# Mutating a minibinder against a COQ10 START domain protein

The target was the coenzyme Q-binding protein COQ10 START domain-containing protein from Nitrososphaerota.

Target sequence: MPQFSFEKTSTASRDAVYRVFSDYENYQRTSPEFFPSIRIRSVRNNVAVVEEHMNLGDEEFVIMAKHVTDEPVLHDVYVIGGDAKGSHIQEQFIETPEGTKILVDVDLKLKGKMKLGGMFSKNRYQENYEEILDNFIKIAEN

Starting binder sequence: GNEEFLEAIVEFAVEEFGLTDEEEEALREELEDYTEDDFKFVETDEDLRELLEFLVDMARRGLAEEAAELAARR

In silico complex, binder last:
Amino acid sequence: MPQFSFEKTSTASRDAVYRVFSDYENYQRTSPEFFPSIRIRSVRNNVAVVEEHMNLGDEEFVIMAKHVTDEPVLHDVYVIGGDAKGSHIQEQFIETPEGTKILVDVDLKLKGKMKLGGMFSKNRYQENYEEILDNFIKIAEN
Amino acid sequence: GNEEFLEAIVEFAVEEFGLTDEEEEALREELEDYTEDDFKFVETDEDLRELLEFLVDMARRGLAEEAAELAARR
């Protein structure tokens, strides 16, 4: 199944990049084309459970996502329910002389028709997710 | 075990959300790949209600998708 890693860079500070990437409450407001709906289900300390409607290309995922933060260095997202249940995204934020480097590791668990689609278009999910993160970087830099 | 836990979850959801028999069965289908561990983040009655509302919504989506598929075949 799709398991991929990549890196992004930004001229923005690590704090600024981290704040945008981990700002799940505002994903819908700032990026409505990628997040048609966000609903916070619970928040306790550095752990939030969030219902997310997320567009990855032409596919809409409806998930219950557990966000675990260690600001400003780590943001983990565990899909604990809904579409792609069992998936994990880890984002690591590294301060650099030029700004910030973001290391992204994704383990995507797909079922049914989505699983079959992933087998035939294995790089598509990475490209679509990178588009979302590029939008986040643009926000952080402005 | 896990079956007893999930049965209690379904019984709670049926009463809390007024599920029809069809909706209850759809919820059971949604829960097929869930275990007690998936509920570990639940600390309060409200946490449970929030998670179950989501699962009921997913079950209703499944019913709507099934109905649409059947209609398309006719």

All structures and binding effects described here were predicted by computer, and none was measured.

## Variant 1

The binder received D to E at position 38 and F to M at position 54, and the pair sharply lowered predicted affinity. Binder F54 had nestled against target E51, V62, I63, M64, G81 and G82, while binder D38 formed a salt bridge with target K85. The variant could not be placed reliably on the target. Flexible methionine may have been a poor substitute for a flat ring, but the two mutations were not separated. The starting design remained the reference, the best design so far.

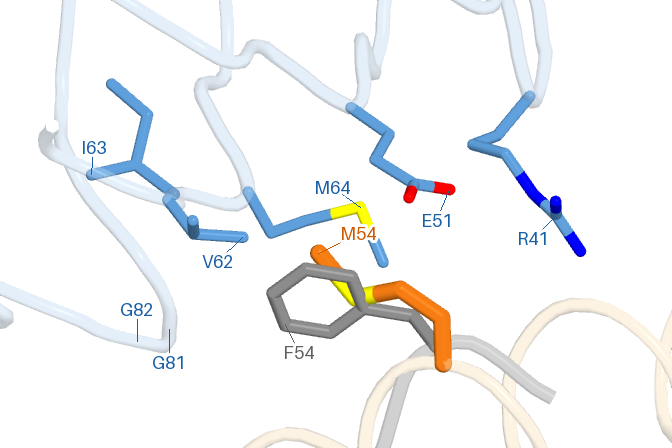
F to M at position 54, with the old side chain gray, the new one orange, and target residues including V62, M64 and G82 blue. Each close-up shows one of several predicted models, with close polar atoms joined by dashes; the text follows the consensus of the predictions, so the two can differ.

## Variant 2

The predicted consequence of F to W at position 41 was stronger binding. In this binder loop, phenylalanine had rested on target V49 and I80. Tryptophan kept both contacts and also reached target S42, suggesting that its larger ring covered more of this mostly hydrophobic patch. The variant became the reference.

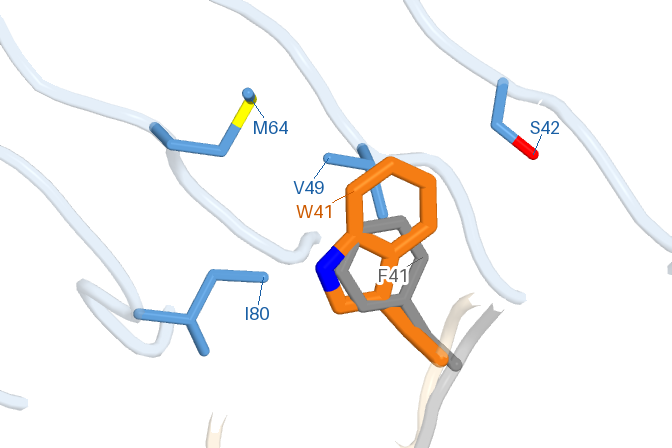
F to W at position 41, beside target S42, V49, M64 and I80.

## Variant 3

With E to D at position 30, E to D at position 43 and L to Y at position 51, predicted affinity sank below that of the reference. Binder D30 lost a marginal contact with target G82, and binder D43 kept the salt bridge to target R44. Binder Y51 leaned on target M64 and hydrogen-bonded to the backbone of I80, but binder Y34 lost its contacts with target G81 and G82. No single mutation could be blamed, and none was kept.

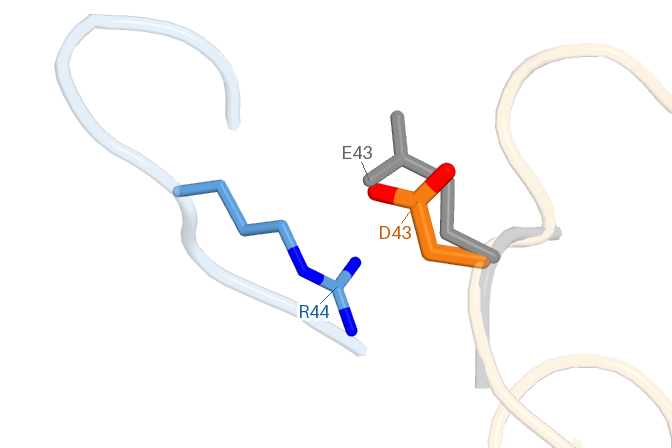
E to D at position 43, beside target R44.

## Variant 4

The binder bearing E to R at position 43, D to W at position 47 and D to N at position 57 was predicted to stick far worse than the reference. Binder E43 and D47 had both formed salt bridges with target R44. Now R43 put a positive charge beside that arginine, and W47 merely lay against target S42. Binder N57 gave up a salt bridge to target R41, though it also removed a negative charge near target E51. Stripping acidic partners from these arginines probably explained the decline, and the variant was discarded.

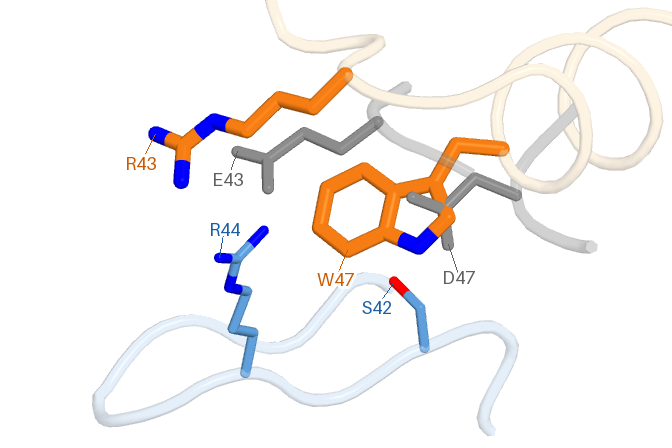
D to W at position 47 and E to R at position 43, beside target S42 and R44.

## Variant 5

Together, Y to W at position 34 and D to G at position 38 lowered predicted affinity. Binder Y34, in a loop, had touched target G81 and K85 and hydrogen-bonded to the backbone of G82. Tryptophan instead met target M64, I80 and G81, while glycine removed the salt bridge to target K85. Both positions thus let go of that lysine, a plausible cause of the loss. The reference stood.

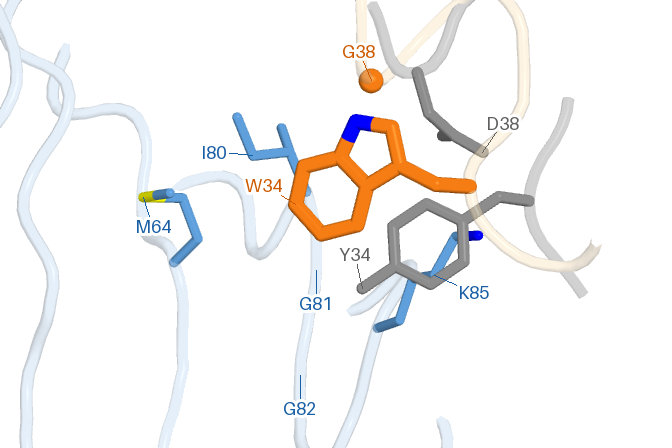
Y to W at position 34 and D to G at position 38, beside target M64, I80, G81, G82 and K85.

## Variant 6

The computed consequence of E to Q at position 43 and M to Y at position 58 was strengthened binding. In the binder's fourth helix, Y58 kept methionine's contacts with target V62 and G82 and added hydrogen bonds to the side chain and backbone of target D83. Binder Q43 still touched target R44, without a salt bridge. Elsewhere, binder R61 reached target V62 and binder E69 paired with target K113, while binder Y34 lost its hydrogen bond. The new tyrosine seemed the likelier contributor, although it was not tested alone. Both mutations entered the reference.

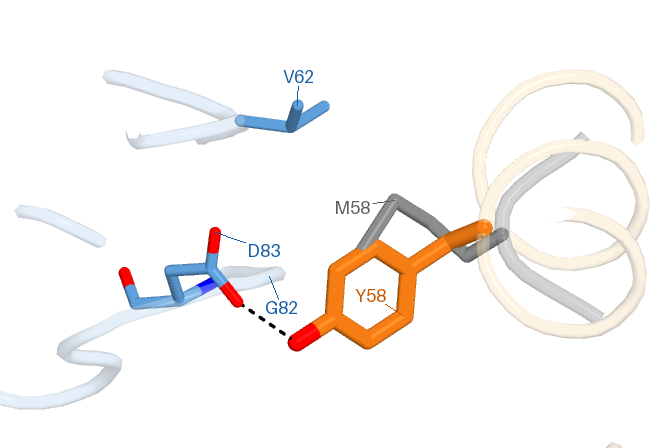
M to Y at position 58, beside target V62, G82 and D83.

## Variant 7

With Q to E at position 43, E to A at position 50 and L to Y at position 51, predicted affinity rose above that of the reference. Binder E43 restored the salt bridge to target R44. Binder A50 stayed against target R41 but surrendered salt bridges to R39 and R41. Where leucine had only grazed target M64, binder Y51 pressed against target I80 and hydrogen-bonded to its backbone.

These gains apparently outweighed the lost charge pairs. Y51 had also appeared in variant 3, so it did not guarantee improvement. All three mutations were carried forward.

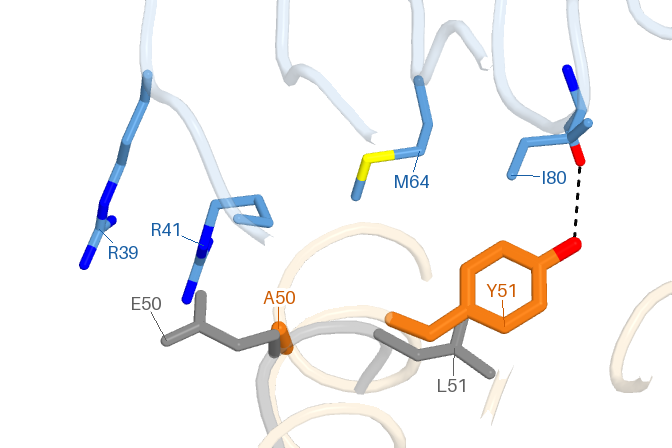
E to A at position 50 and L to Y at position 51, beside target R39, R41, M64 and I80.

## Variant 8

The binder bearing E to A at position 25 and Y to H at position 34 was expected to hold the target far more weakly than the reference. Position 25, in the second helix, had no lasting target contact before or after. Binder H34 still touched target K85, but binder Y51 lost its packing against target I80. Neither mutation was retained.

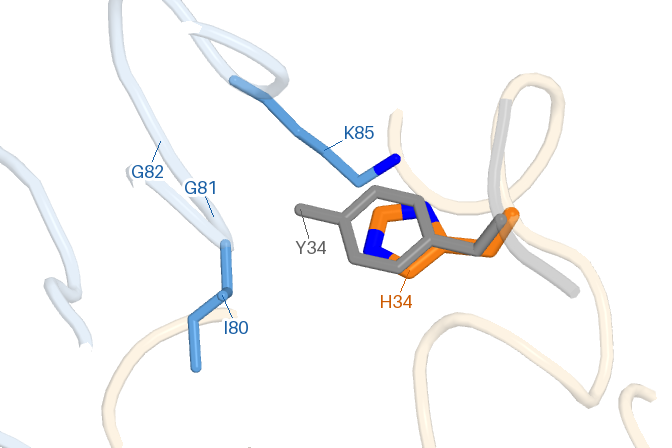
Y to H at position 34, beside target I80, G81, G82 and K85.

## Variant 9

Here is what Y to H at position 34 did alone: it greatly lowered predicted affinity. The contact with target K85 survived, yet binder Y51 again stopped resting on target I80. The smaller, more polar histidine may have supported the surrounding interface less well than tyrosine. This mutation was enough to account for variant 8, and Y34 stayed.

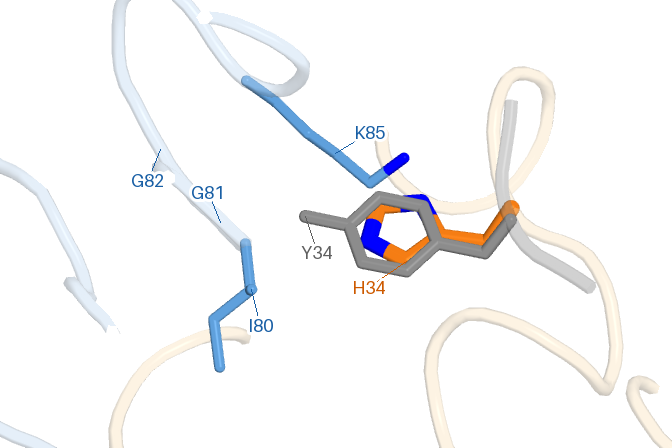
Y to H at position 34, with target K85 and I80 through G82.

## Variant 10

The modelled consequence of Y to H at position 34 and D to N at position 57 was much weaker binding. In this background, neither D57 nor N57 of the binder engaged the target consistently. Binder H34 remained on target K85, while the packing between binder Y51 and target I80 disappeared, as with histidine alone. The reference was unchanged.

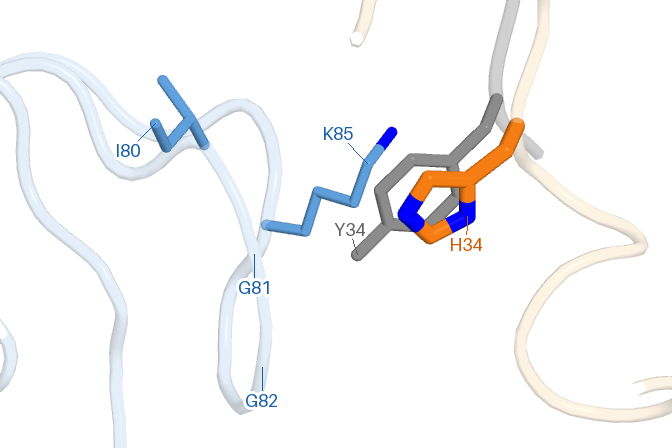
Y to H at position 34, near target I80, G81, G82 and K85.

## Variant 11

With D to N at position 38 and F to V at position 54, predicted affinity fell far below that of the reference, and no dependable bound structure emerged. Neutral asparagine could not form a salt bridge with target K85, and valine was probably too small to cover the surface beneath binder F54. As in variant 1, the two effects could not be disentangled. Both mutations were dropped.

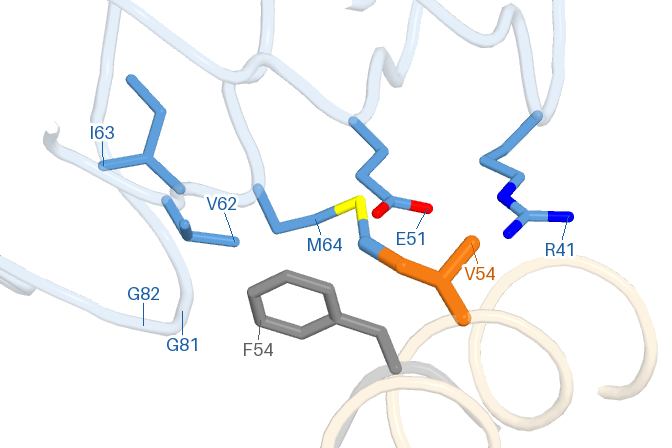
F to V at position 54, with target residues including E51, V62, M64 and G82.

## Variant 12

The binder bearing Y to H at position 34 and A to R at position 72 was predicted to bind far worse than the reference. Position 72, late in the fourth helix, found no stable partner with either side chain. Binder H34 kept touching target K85, while binder Y51 shifted its packing from target I80 to G81. Arginine offered no evident rescue, and the variant was set aside.

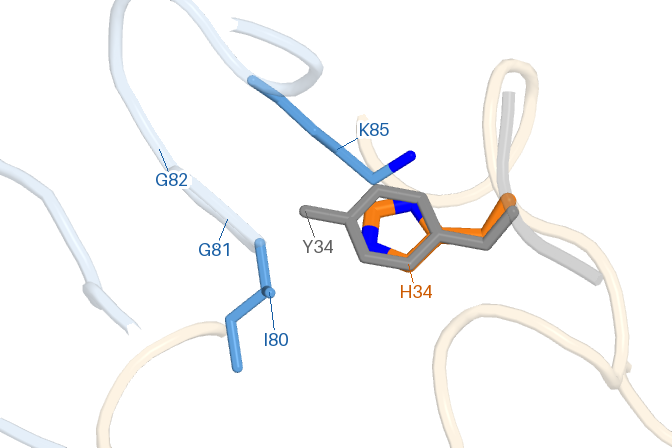
Y to H at position 34, alongside target I80, G81, G82 and K85.

## Variant 13

Combining Y to H at position 34 with D to G at position 37 lowered predicted affinity. Position 37, in the binder's third helix, made no persistent target contact, and binder H34 still met target K85. This time binder Y51 kept its packing and the decline was less severe. Lost packing therefore could not be the whole explanation for histidine's cost, and the contacts left the rest unexplained. The reference stood.

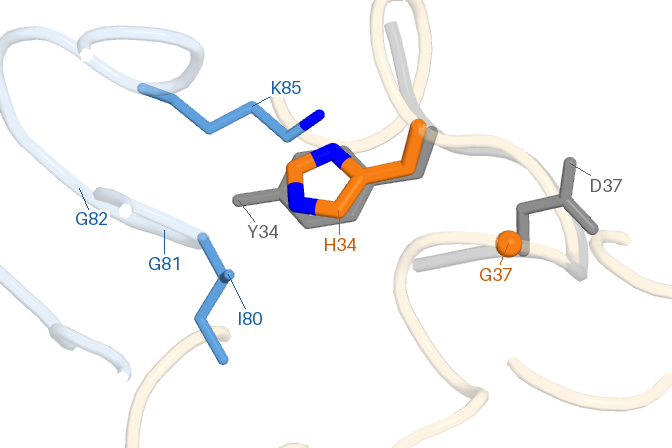
Y to H at position 34 and D to G at position 37, with target I80, G81, G82 and K85.

## Variant 14

The predicted consequence of Y to H at position 34 and R to Q at position 74 was greatly weakened binding. The binder's terminal residue had no regular target partner in either form. Binder H34 stayed against target K85, and binder Y51 again lost its packing against target I80. Histidine was the likely cause, and neither mutation was kept.

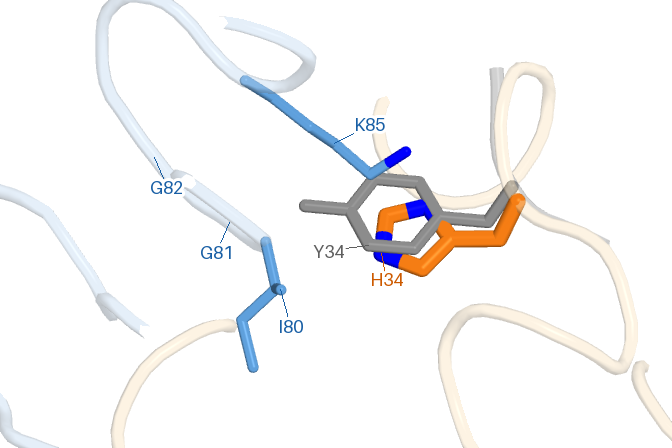
Y to H at position 34, shown with target I80, G81, G82 and K85.

## Variant 15

With E to Q at position 46, predicted affinity stayed about level with the reference. Although adjacent to binder D47, which paired with target R44, this position held no lasting contact itself. Its charge seemed dispensable, and the mutation was not adopted.

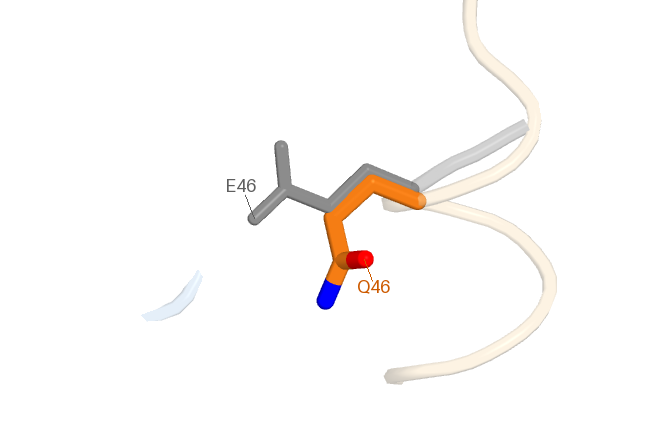
E to Q at position 46, with no target residue close enough to draw.

## Variant 16

The binder bearing E to R at position 65 was predicted to stick about as well as the reference. Neither side chain at this fourth-helix position engaged the target steadily, which probably explained why even a charge reversal was tolerated. The reference kept E65.

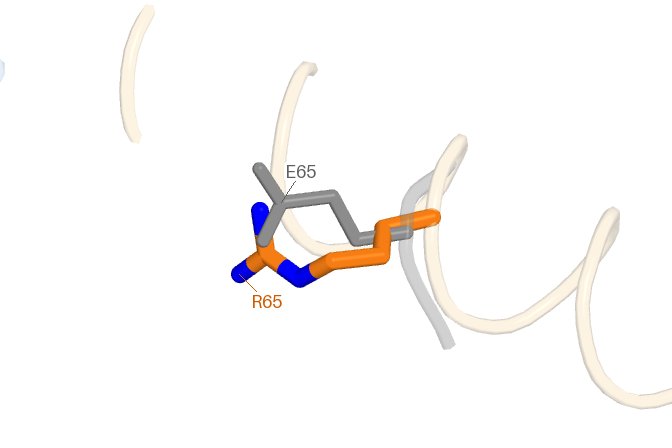
E to R at position 65, with no target residue near enough to show.

## Variant 17

On its own, E to A at position 25 left predicted affinity essentially unchanged. Neither residue made a sustained target contact, supporting the view that histidine had caused the loss in variant 8. The mutation was not carried forward.

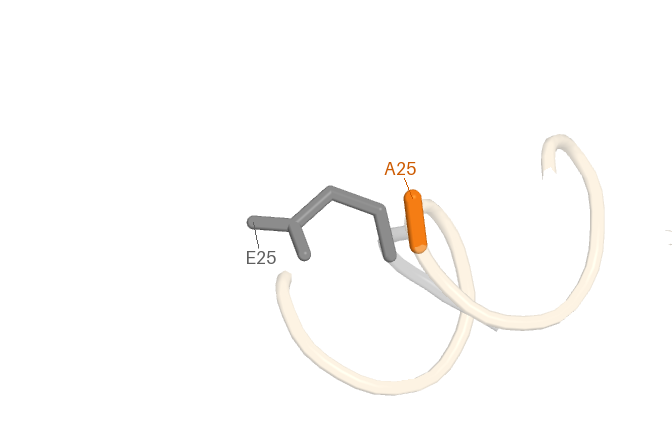
E to A at position 25, with no target residue within drawing range.

## What the predictions favored

The best design was variant 7, predicted to bind far better than the start. It carried F to W at position 41, E to A at position 50, L to Y at position 51 and M to Y at position 58.

Final binder sequence: GNEEFLEAIVEFAVEEFGLTDEEEEALREELEDYTEDDFKWVETDEDLRAYLEFLVDYARRGLAEEAAELAARR

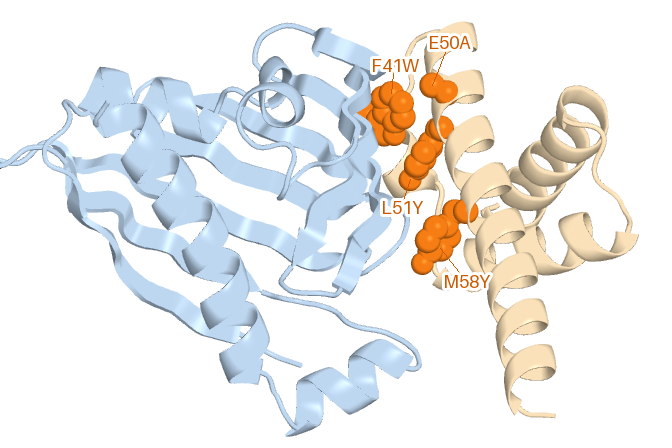
The final complex, with the target pale blue, the binder pale orange, and side chains that differ from the start as orange spheres.

The predictions favored aromatic side chains across the target's strands and adjoining loop. Binder W41 covered target S42, V49 and I80, and binder F54 spanned the patch around target V62, M64 and G82. Binder Y51 and Y58 combined packing with hydrogen bonds to target I80 and D83, respectively, though each arrived alongside other mutations. Position 34, beside target K85, did best as tyrosine.

Around these rings, the favored design matched acidic residues to the target's positive charges: binder D38 to target K85, E43 and D47 to target R44, E53 to target R41, and E69 to target K113. Position 50 could do without its charge.

The clearest mutation to avoid was histidine at position 34. Combinations that replaced F54 and D38, replaced Y34 and D38, or removed the acids facing target R44 were also disfavored. Changing charges at binder positions 25, 46 and 65, which lacked stable target contacts, offered no predicted gain.